Client: The target is a VRR-NUC domain protein from Siphoviridae sp. ctXZQ9: MESKNTTCENSIEKRLVTEVERVGGWCLKLPAIHNAGLPDRLCLFPGGEVVFVELKAFGKKPRKIQTLMHQKLKAMGFRVEVIDTTMGCKMLALEYDRK

The starting nanobody, numbered sequentially along its chain, is: EVQLVESGGGLVRAGGSLRLSCAASLRSSDLIIRRAGWFRQDPGKEREFVAAIRWDGGITSYPDSVKGRFTISKDNARNAVYLQMNNLKPEDTAVYYCAVNVERLDTGVSEYYWGQGTQVTVSS

Computed backbone of the complex, before any changes:
Amino acid sequence: MESKNTTCENSIEKRLVTEVERVGGWCLKLPAIHNAGLPDRLCLFPGGEVVFVELKAFGKKPRKIQTLMHQKLKAMGFRVEVIDTTMGCKMLALEYDRK
Amino acid sequence: EVQLVESGGGLVRAGGSLRLSCAASLRSSDLIIRRAGWFRQDPGKEREFVAAIRWDGGITSYPDSVKGRFTISKDNARNAVYLQMNNLKPEDTAVYYCAVNVERLDTGVSEYYWGQGTQVTVSS
Repeated sequence: MESKNTTCENSIEKRLVTEVERVGGWCLKLPAIHNAGLPDRLCLFPGGEVVFVELKAFGKKPRKIQTLMHQKLKAMGFRVEVIDTTMGCKMLALEYDRK
Repeated sequence: EVQLVESGGGLVRAGGSLRLSCAASLRSSDLIIRRAGWFRQDPGKEREFVAAIRWDGGITSYPDSVKGRFTISKDNARNAVYLQMNNLKPEDTAVYYCAVNVERLDTGVSEYYWGQGTQVTVSS
């Protein structure tokens, strides 16, 4: 039986793409092969801002390998968000909405 | 784990000023504020971004509609964020929500928490 959490993650990812594009951004899928723990999406916003986004079903936590990669990216100065709700997707995009 | 209390809304005539306050209570030492902001919502519309501030460095951001009139600020000691609203216009009438992006240091999970909203009404 397919879990509700897996379906919710796909829905959250689709919402992220929609909201980022609505504010003029670009939500790029990052490749999974050879990049263990890399976040799911790289969001590029007008003004030169970059946010790595890891998407999870509601209430789920990143795996250990993902957490280590997130810490590495944060140490390099990049913003990393773990988002498990559609509202979180909307709020991230609204931070960069210049209208 | 995170509670936000907004205050400072009310009725004011056009051209007037209001200062909104938002106090965040973090119930765990492994929670850290990364960013805060103010959003507003007219009935029947989606929330609109008003102001944001990064907790480290204090960098602020505003849409053109409020730039020069609104100022966001923070008080790190009190975990508080403020919105000074000057030269208010009838179109600024809305429910204003404080939002705080909080990271859990043990998991790396970040999410937004919202206040209950405070009504701002600007009469012509």

Consultant: All the structures and binding effects here are computed predictions, with no measurements behind them.

Client: What does E111R in CDR3 do?

Consultant: It is predicted to be helpful. The binder's E111 sits near the target's D84, two negative charges together, whereas arginine forms a salt bridge there. Turning repulsion into attraction probably explains the gain. The binder's S110 also gains a hydrogen bond to the target's E81, while its R35 loses a salt bridge to that residue. This variant becomes the incumbent.

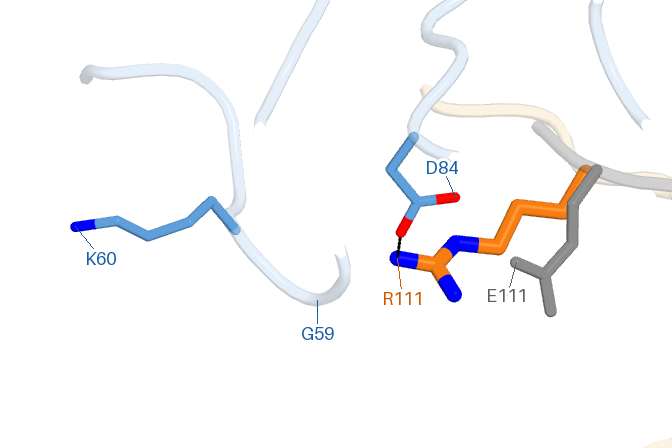
E111R near the target's G59, K60 and D84, with the old side chain gray, the new one orange and target residues blue. Here and below, any dashes link polar atoms that lie close in one sampled model; the text follows the consensus of the predictions, so the two can differ.

Client: What about N101D with R111A, both in CDR3?

Consultant: That variant is far inferior by the score, and has no reliable docked position. Alanine cannot keep the salt bridge to the target's D84, and aspartate puts a negative charge where N101 hydrogen-bonds to the target's acidic E81. Either could be responsible.

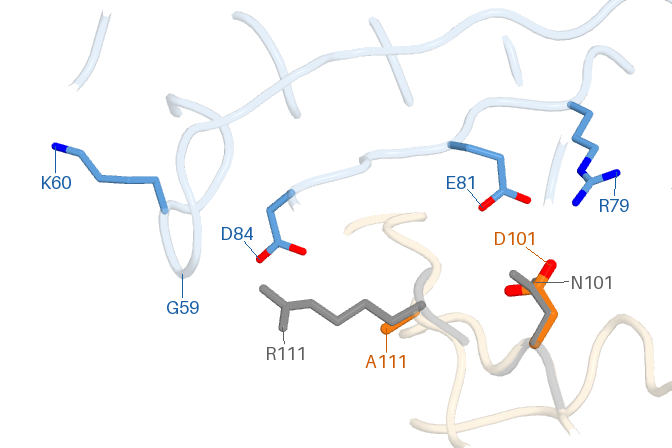
R111A and N101D laid onto the earlier design's pose, with the target's R79, E81 and D84.

Client: And I32T with R35A, in CDR1?

Consultant: The pair is predicted to be harmful, and its placement on the target is uncertain. The binder's I32 has no consistent contact, but R35 lies against the target's R79, despite their like charges, and forms a salt bridge with its E95. Losing that long side chain is a plausible cause, though I32T could affect the loop itself.

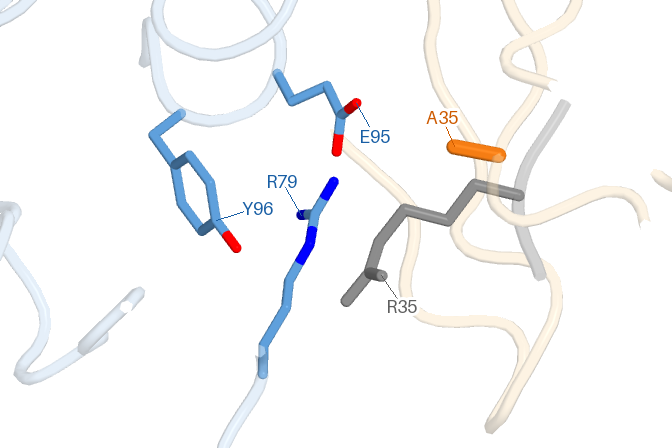
R35A with the target's R79, E95 and Y96.

Client: How does A52R in CDR2 fare?

Consultant: It is superior by the score and joins the incumbent. Alanine makes no lasting contact, while arginine reaches the target's helix, hydrogen-bonding to the backbone of L94 and resting against E95. The binder also shifts, bringing its R35, R47 and T107 against the target's E95, M87 and T67, respectively. The extra reach and the new fit may both contribute.

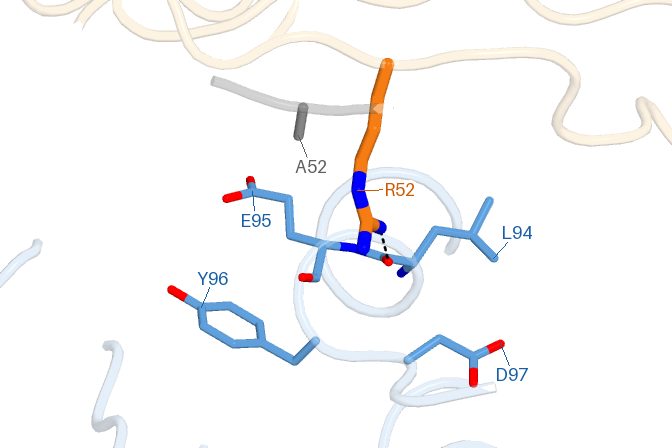
A52R with the target's L94, E95, Y96 and D97.

Client: Suppose CDR3 takes V109I and Y112K.

Consultant: Together they are predicted to be very harmful. The binder's Y112 lies on the target's M91 and hydrogen-bonds to E95; lysine makes a salt bridge with E95 but gives up the M91 contact. As the binder moves, position 109 leaves the target's H70, V80 and V82 for K61 and P62. A charge may be a poor substitute for the ring, but the two changes are not separated here.

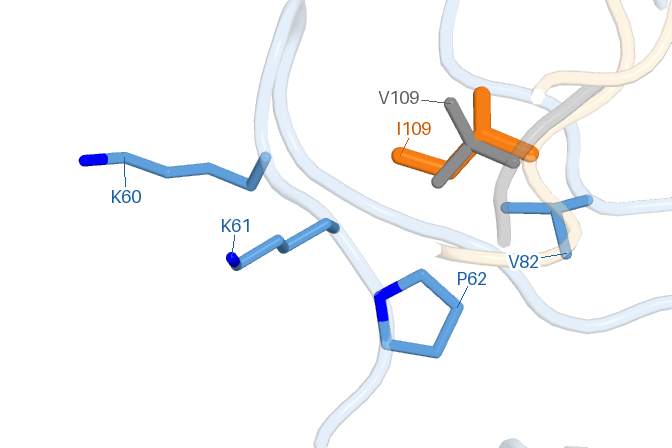
V109I with the target's K60, K61, P62 and V82, the old binder laid onto the new pose.

Client: What happens with Y112M alone?

Consultant: It is far inferior to the incumbent by the score, with no dependable binding arrangement. Methionine is hydrophobic, but it has neither tyrosine's flat ring to cover the target's M91 nor its hydroxyl for E95. Hydrophobicity alone seems insufficient here.

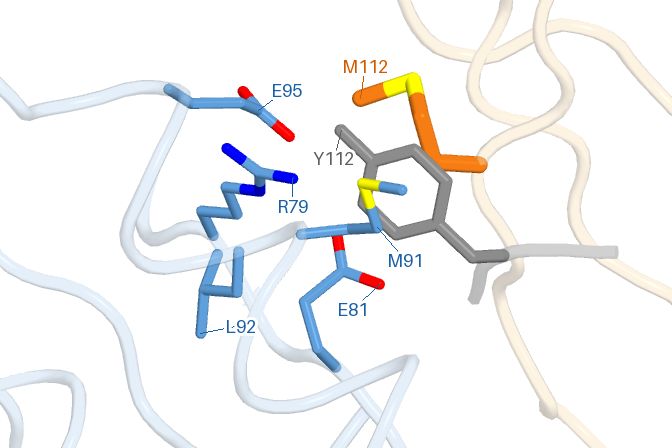
Y112M with the target's R79, E81, M91, L92 and E95.

Client: Take R35Y in CDR1 with A99I in CDR3.

Consultant: This combination is predicted to be strongly harmful. Tyrosine still touches the target's E95 but cannot keep the salt bridge. Isoleucine adds the target's M87 to the M91 contact that alanine makes. Meanwhile, the binder's Y112 loses its hydrogen bond to E95, and its T107 and V109 come away from the target's T67 and V82. Extra bulk at 99 may unsettle the rest of the loop.

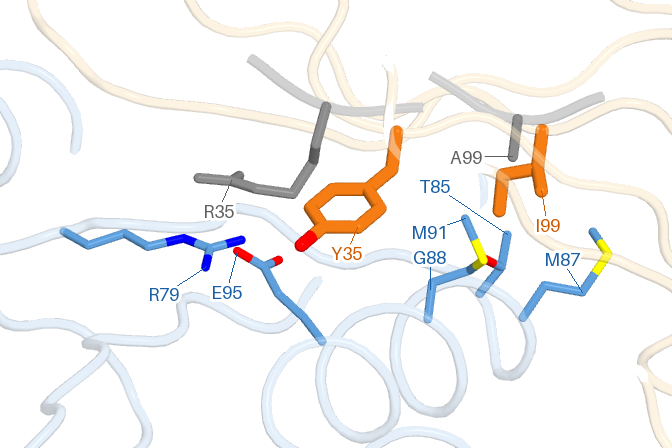
R35Y and A99I with the target's R79, M87, M91 and E95.

Client: And R35Y by itself?

Consultant: It is inferior by the score, though less severely than the pair, suggesting that A99I adds a cost. Tyrosine again keeps contact with the target's E95 without the salt bridge. The binder's R34 takes over that bridge, but also comes up against the target's positive R79, and apparently does not make up for the change.

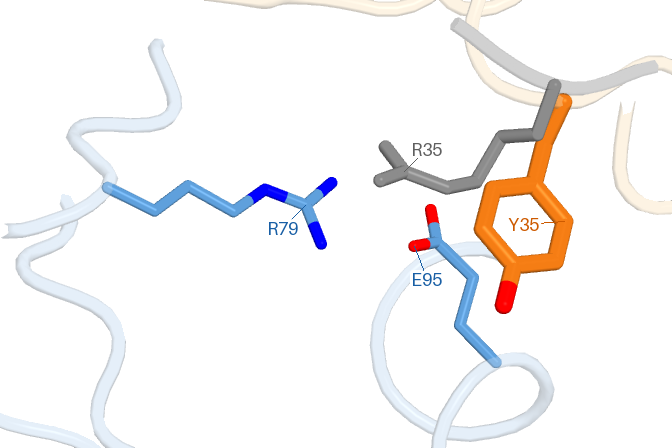
R35Y with the target's R79 and E95.

Client: What comes of N101S with Y112N in CDR3?

Consultant: They are predicted to be very harmful, leaving the binder's position unresolved. Both replacements are polar but smaller. Serine may fall short of the target's E81, which N101 hydrogen-bonds to, and asparagine is unlikely to span its M91 and E95 as tyrosine does. Their separate costs are unknown.

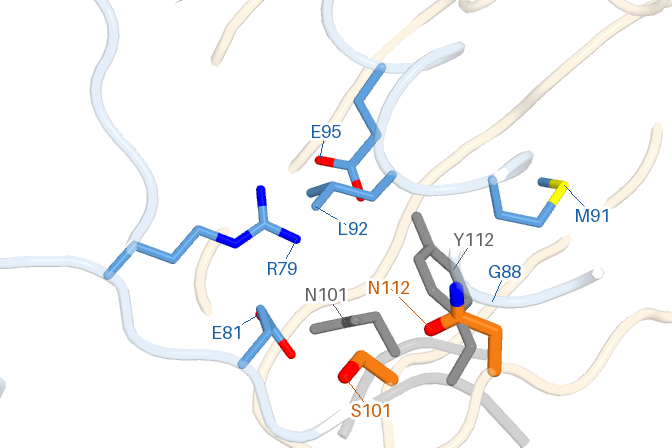
Y112N and N101S with the target's E81, M91, L92 and E95.

Client: How about E103Y and V109F, also in CDR3?

Consultant: By the score, that variant is far inferior. At 103, a salt bridge with the target's K74 becomes a packing contact. At 109, phenylalanine keeps the target's V82 but exchanges H70 and V80 for P62 and D84. The binder's R52 also loses its hydrogen bond to the backbone of the target's L94. The rings may be too bulky, though neither can be blamed individually.

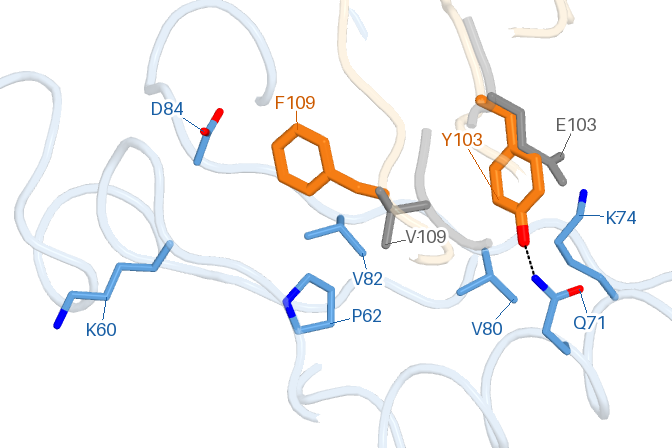
V109F and E103Y with the target's P62, K74, V82 and D84, the old binder laid onto the new pose.

Client: What does Y112F do?

Consultant: It is predicted to be harmful, though less so than methionine. The ring stays on the target's M91, but without the hydroxyl there is no hydrogen bond to E95. The binder shifts, and its V109 and S110 lose contact with the target's V80. The comparison suggests that ring and hydroxyl each contribute.

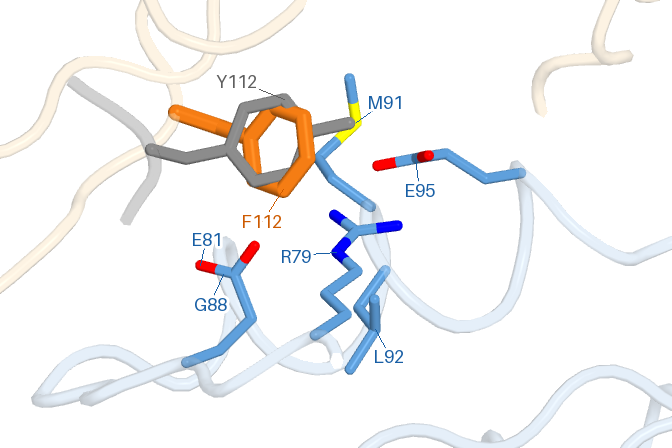
Y112F with the target's E81, M91, L92 and E95.

Client: Consider G108M with V109I in CDR3.

Consultant: This pair is superior by the score and is carried forward. Glycine only grazes the target's K74 and V80, whereas methionine lies against its T67 and H70. Isoleucine moves to the target's G59 and D84 as the binder repositions, and the binder's R35 switches its salt bridge from the target's E95 to E81. Methionine may be filling unused space, but neither change is isolated. Isoleucine at 109 is evidently acceptable, which casts more suspicion on Y112K in the earlier pairing.

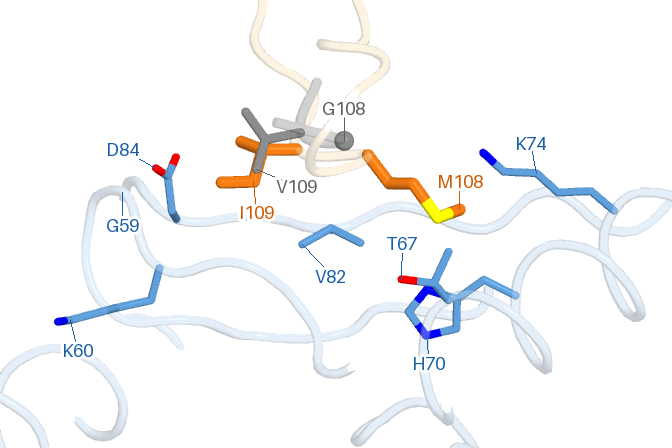
V109I and G108M with the target's G59, T67, H70 and D84, the old binder laid onto the new pose.

Client: And E103I with S110T, in the same loop?

Consultant: They are predicted to be helpful, and both enter the incumbent. Threonine keeps serine's hydrogen bond to the target's E81 and its backbone pairing with V82, and adds another bond to the V82 backbone. Its branched shape suits such strand-like pairing. The binder's N101 regains its bond to E81, although R35 loses its bridge there and M108 leaves the target's T67. Isoleucine at 103 gives up the salt bridge with the target's K74 and hardly contacts it. The added hydrogen bonds may outweigh these losses, but the credit belongs to the pair.

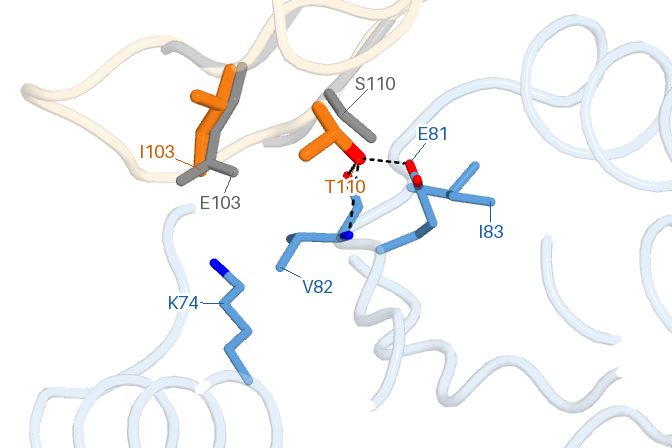
S110T and E103I with the target's K74, E81, V82 and I83.

Client: What is the effect of I109N?

Consultant: It is predicted to be very harmful. Isoleucine rests on the target's G59 and D84; asparagine touches V82 and D84 and hydrogen-bonds to D84 and the K60 backbone. Those new bonds do not explain the result. Shedding water from a polar group may cost more than they return, and the binder's N101 also loses its bond to the target's E81.

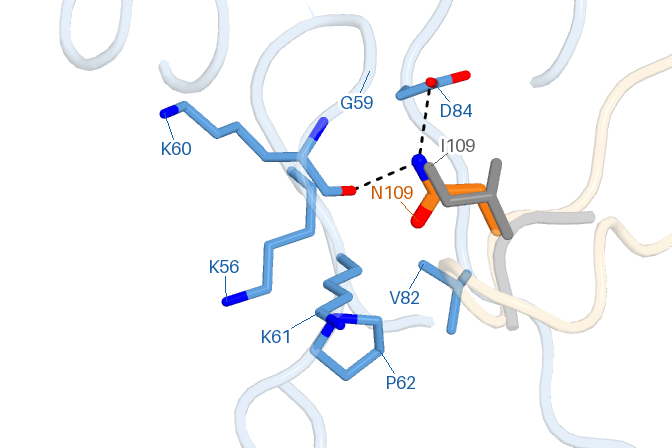
I109N with the target's G59, K60, V82 and D84.

Client: How do D106S and R111M in CDR3 compare with the incumbent?

Consultant: They are far inferior by the score, and no convincing complex emerges. The binder's D106 only brushes the target's K61, while R111 lies against its F58 and forms the salt bridge with D84. Methionine has length but no charge, so the missing bridge is the likelier cause, though D106S may contribute.

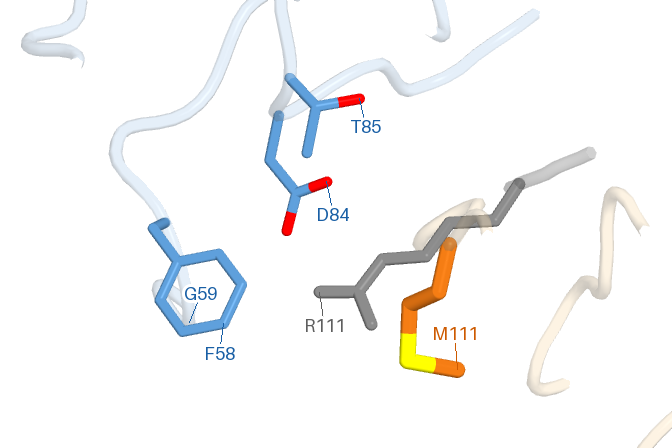
R111M with the target's F58, G59, D84 and T85.

Client: What about R35Y in CDR1 with T110L in CDR3?

Consultant: The predicted effect is strongly harmful. Tyrosine leaves the target's R79 to touch and hydrogen-bond to E95. Leucine keeps the backbone pairing with the target's V82 but loses threonine's other bonds, to E81 and V82. The binder's N101 also loses E81, and its Y112 loses the target's R79 and L92. The missing hydroxyl probably matters, but R35Y is unfavorable alone in an earlier design, so both may share the blame.

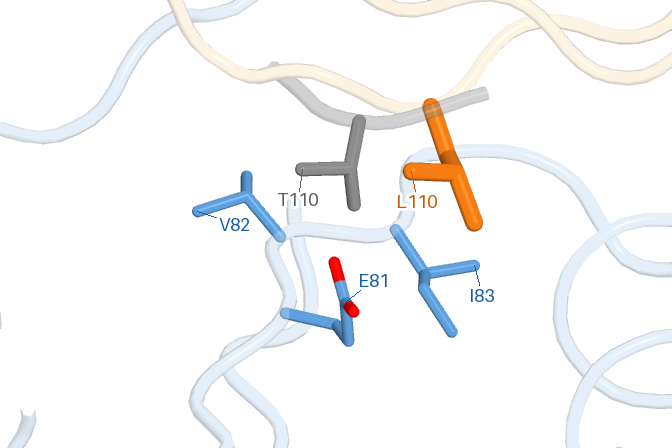
T110L with the target's E81, V82 and I83.

Client: Which design is best overall?

Consultant: The one carrying A52R, E103I, G108M, V109I, S110T and E111R. It is far superior to the start by the score, and its interface is predicted with confidence: EVQLVESGGGLVRAGGSLRLSCAASLRSSDLIIRRAGWFRQDPGKEREFVARIRWDGGITSYPDSVKGRFTISKDNARNAVYLQMNNLKPEDTAVYYCAVNVIRLDTMITRYYWGQGTQVTVSS

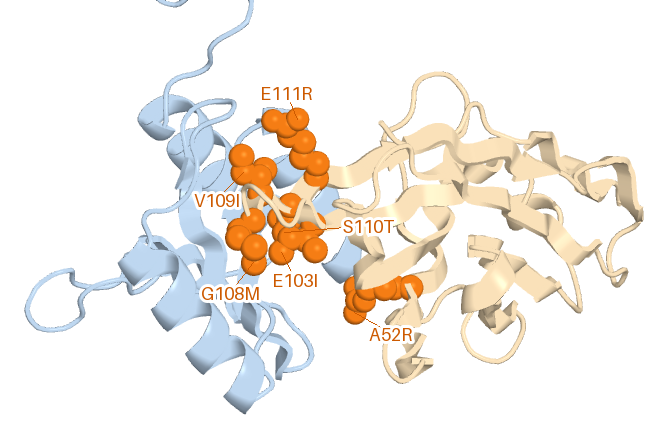
The final complex, with the target pale blue, the binder pale orange and side chains that differ from the start as orange spheres.

Client: So what does this target want from a binder?

Consultant: The predictions favor a CDR3 that pairs with the target's strand at E81 and V82 while covering the helix around M91. On the binder, that means arginine at 111 for the target's D84, a small hydroxyl-bearing residue at 110, and asparagine at 101 for E81. Position 112 favors tyrosine, with its ring on the target's M91 and its hydroxyl near R79 and E95. Position 109 suits a branched hydrophobic side chain, with methionine beside it at 108, though the evidence for 101, 108 and 110 comes from paired changes.

Outside CDR3, the predictions favor arginine at 52 to reach the target's E95, and keeping arginine at 35. The framework's F39 and W114 cover the target's M91, and its E46 pairs with the target's K90.

They disfavor an acidic or neutral residue at 111, losing the ring or hydroxyl at 112, asparagine at 109, tyrosine at 35 and probably extra bulk at 99. A new hydrogen bond or salt bridge is no guarantee of better predicted binding, especially when other contacts are lost along the way.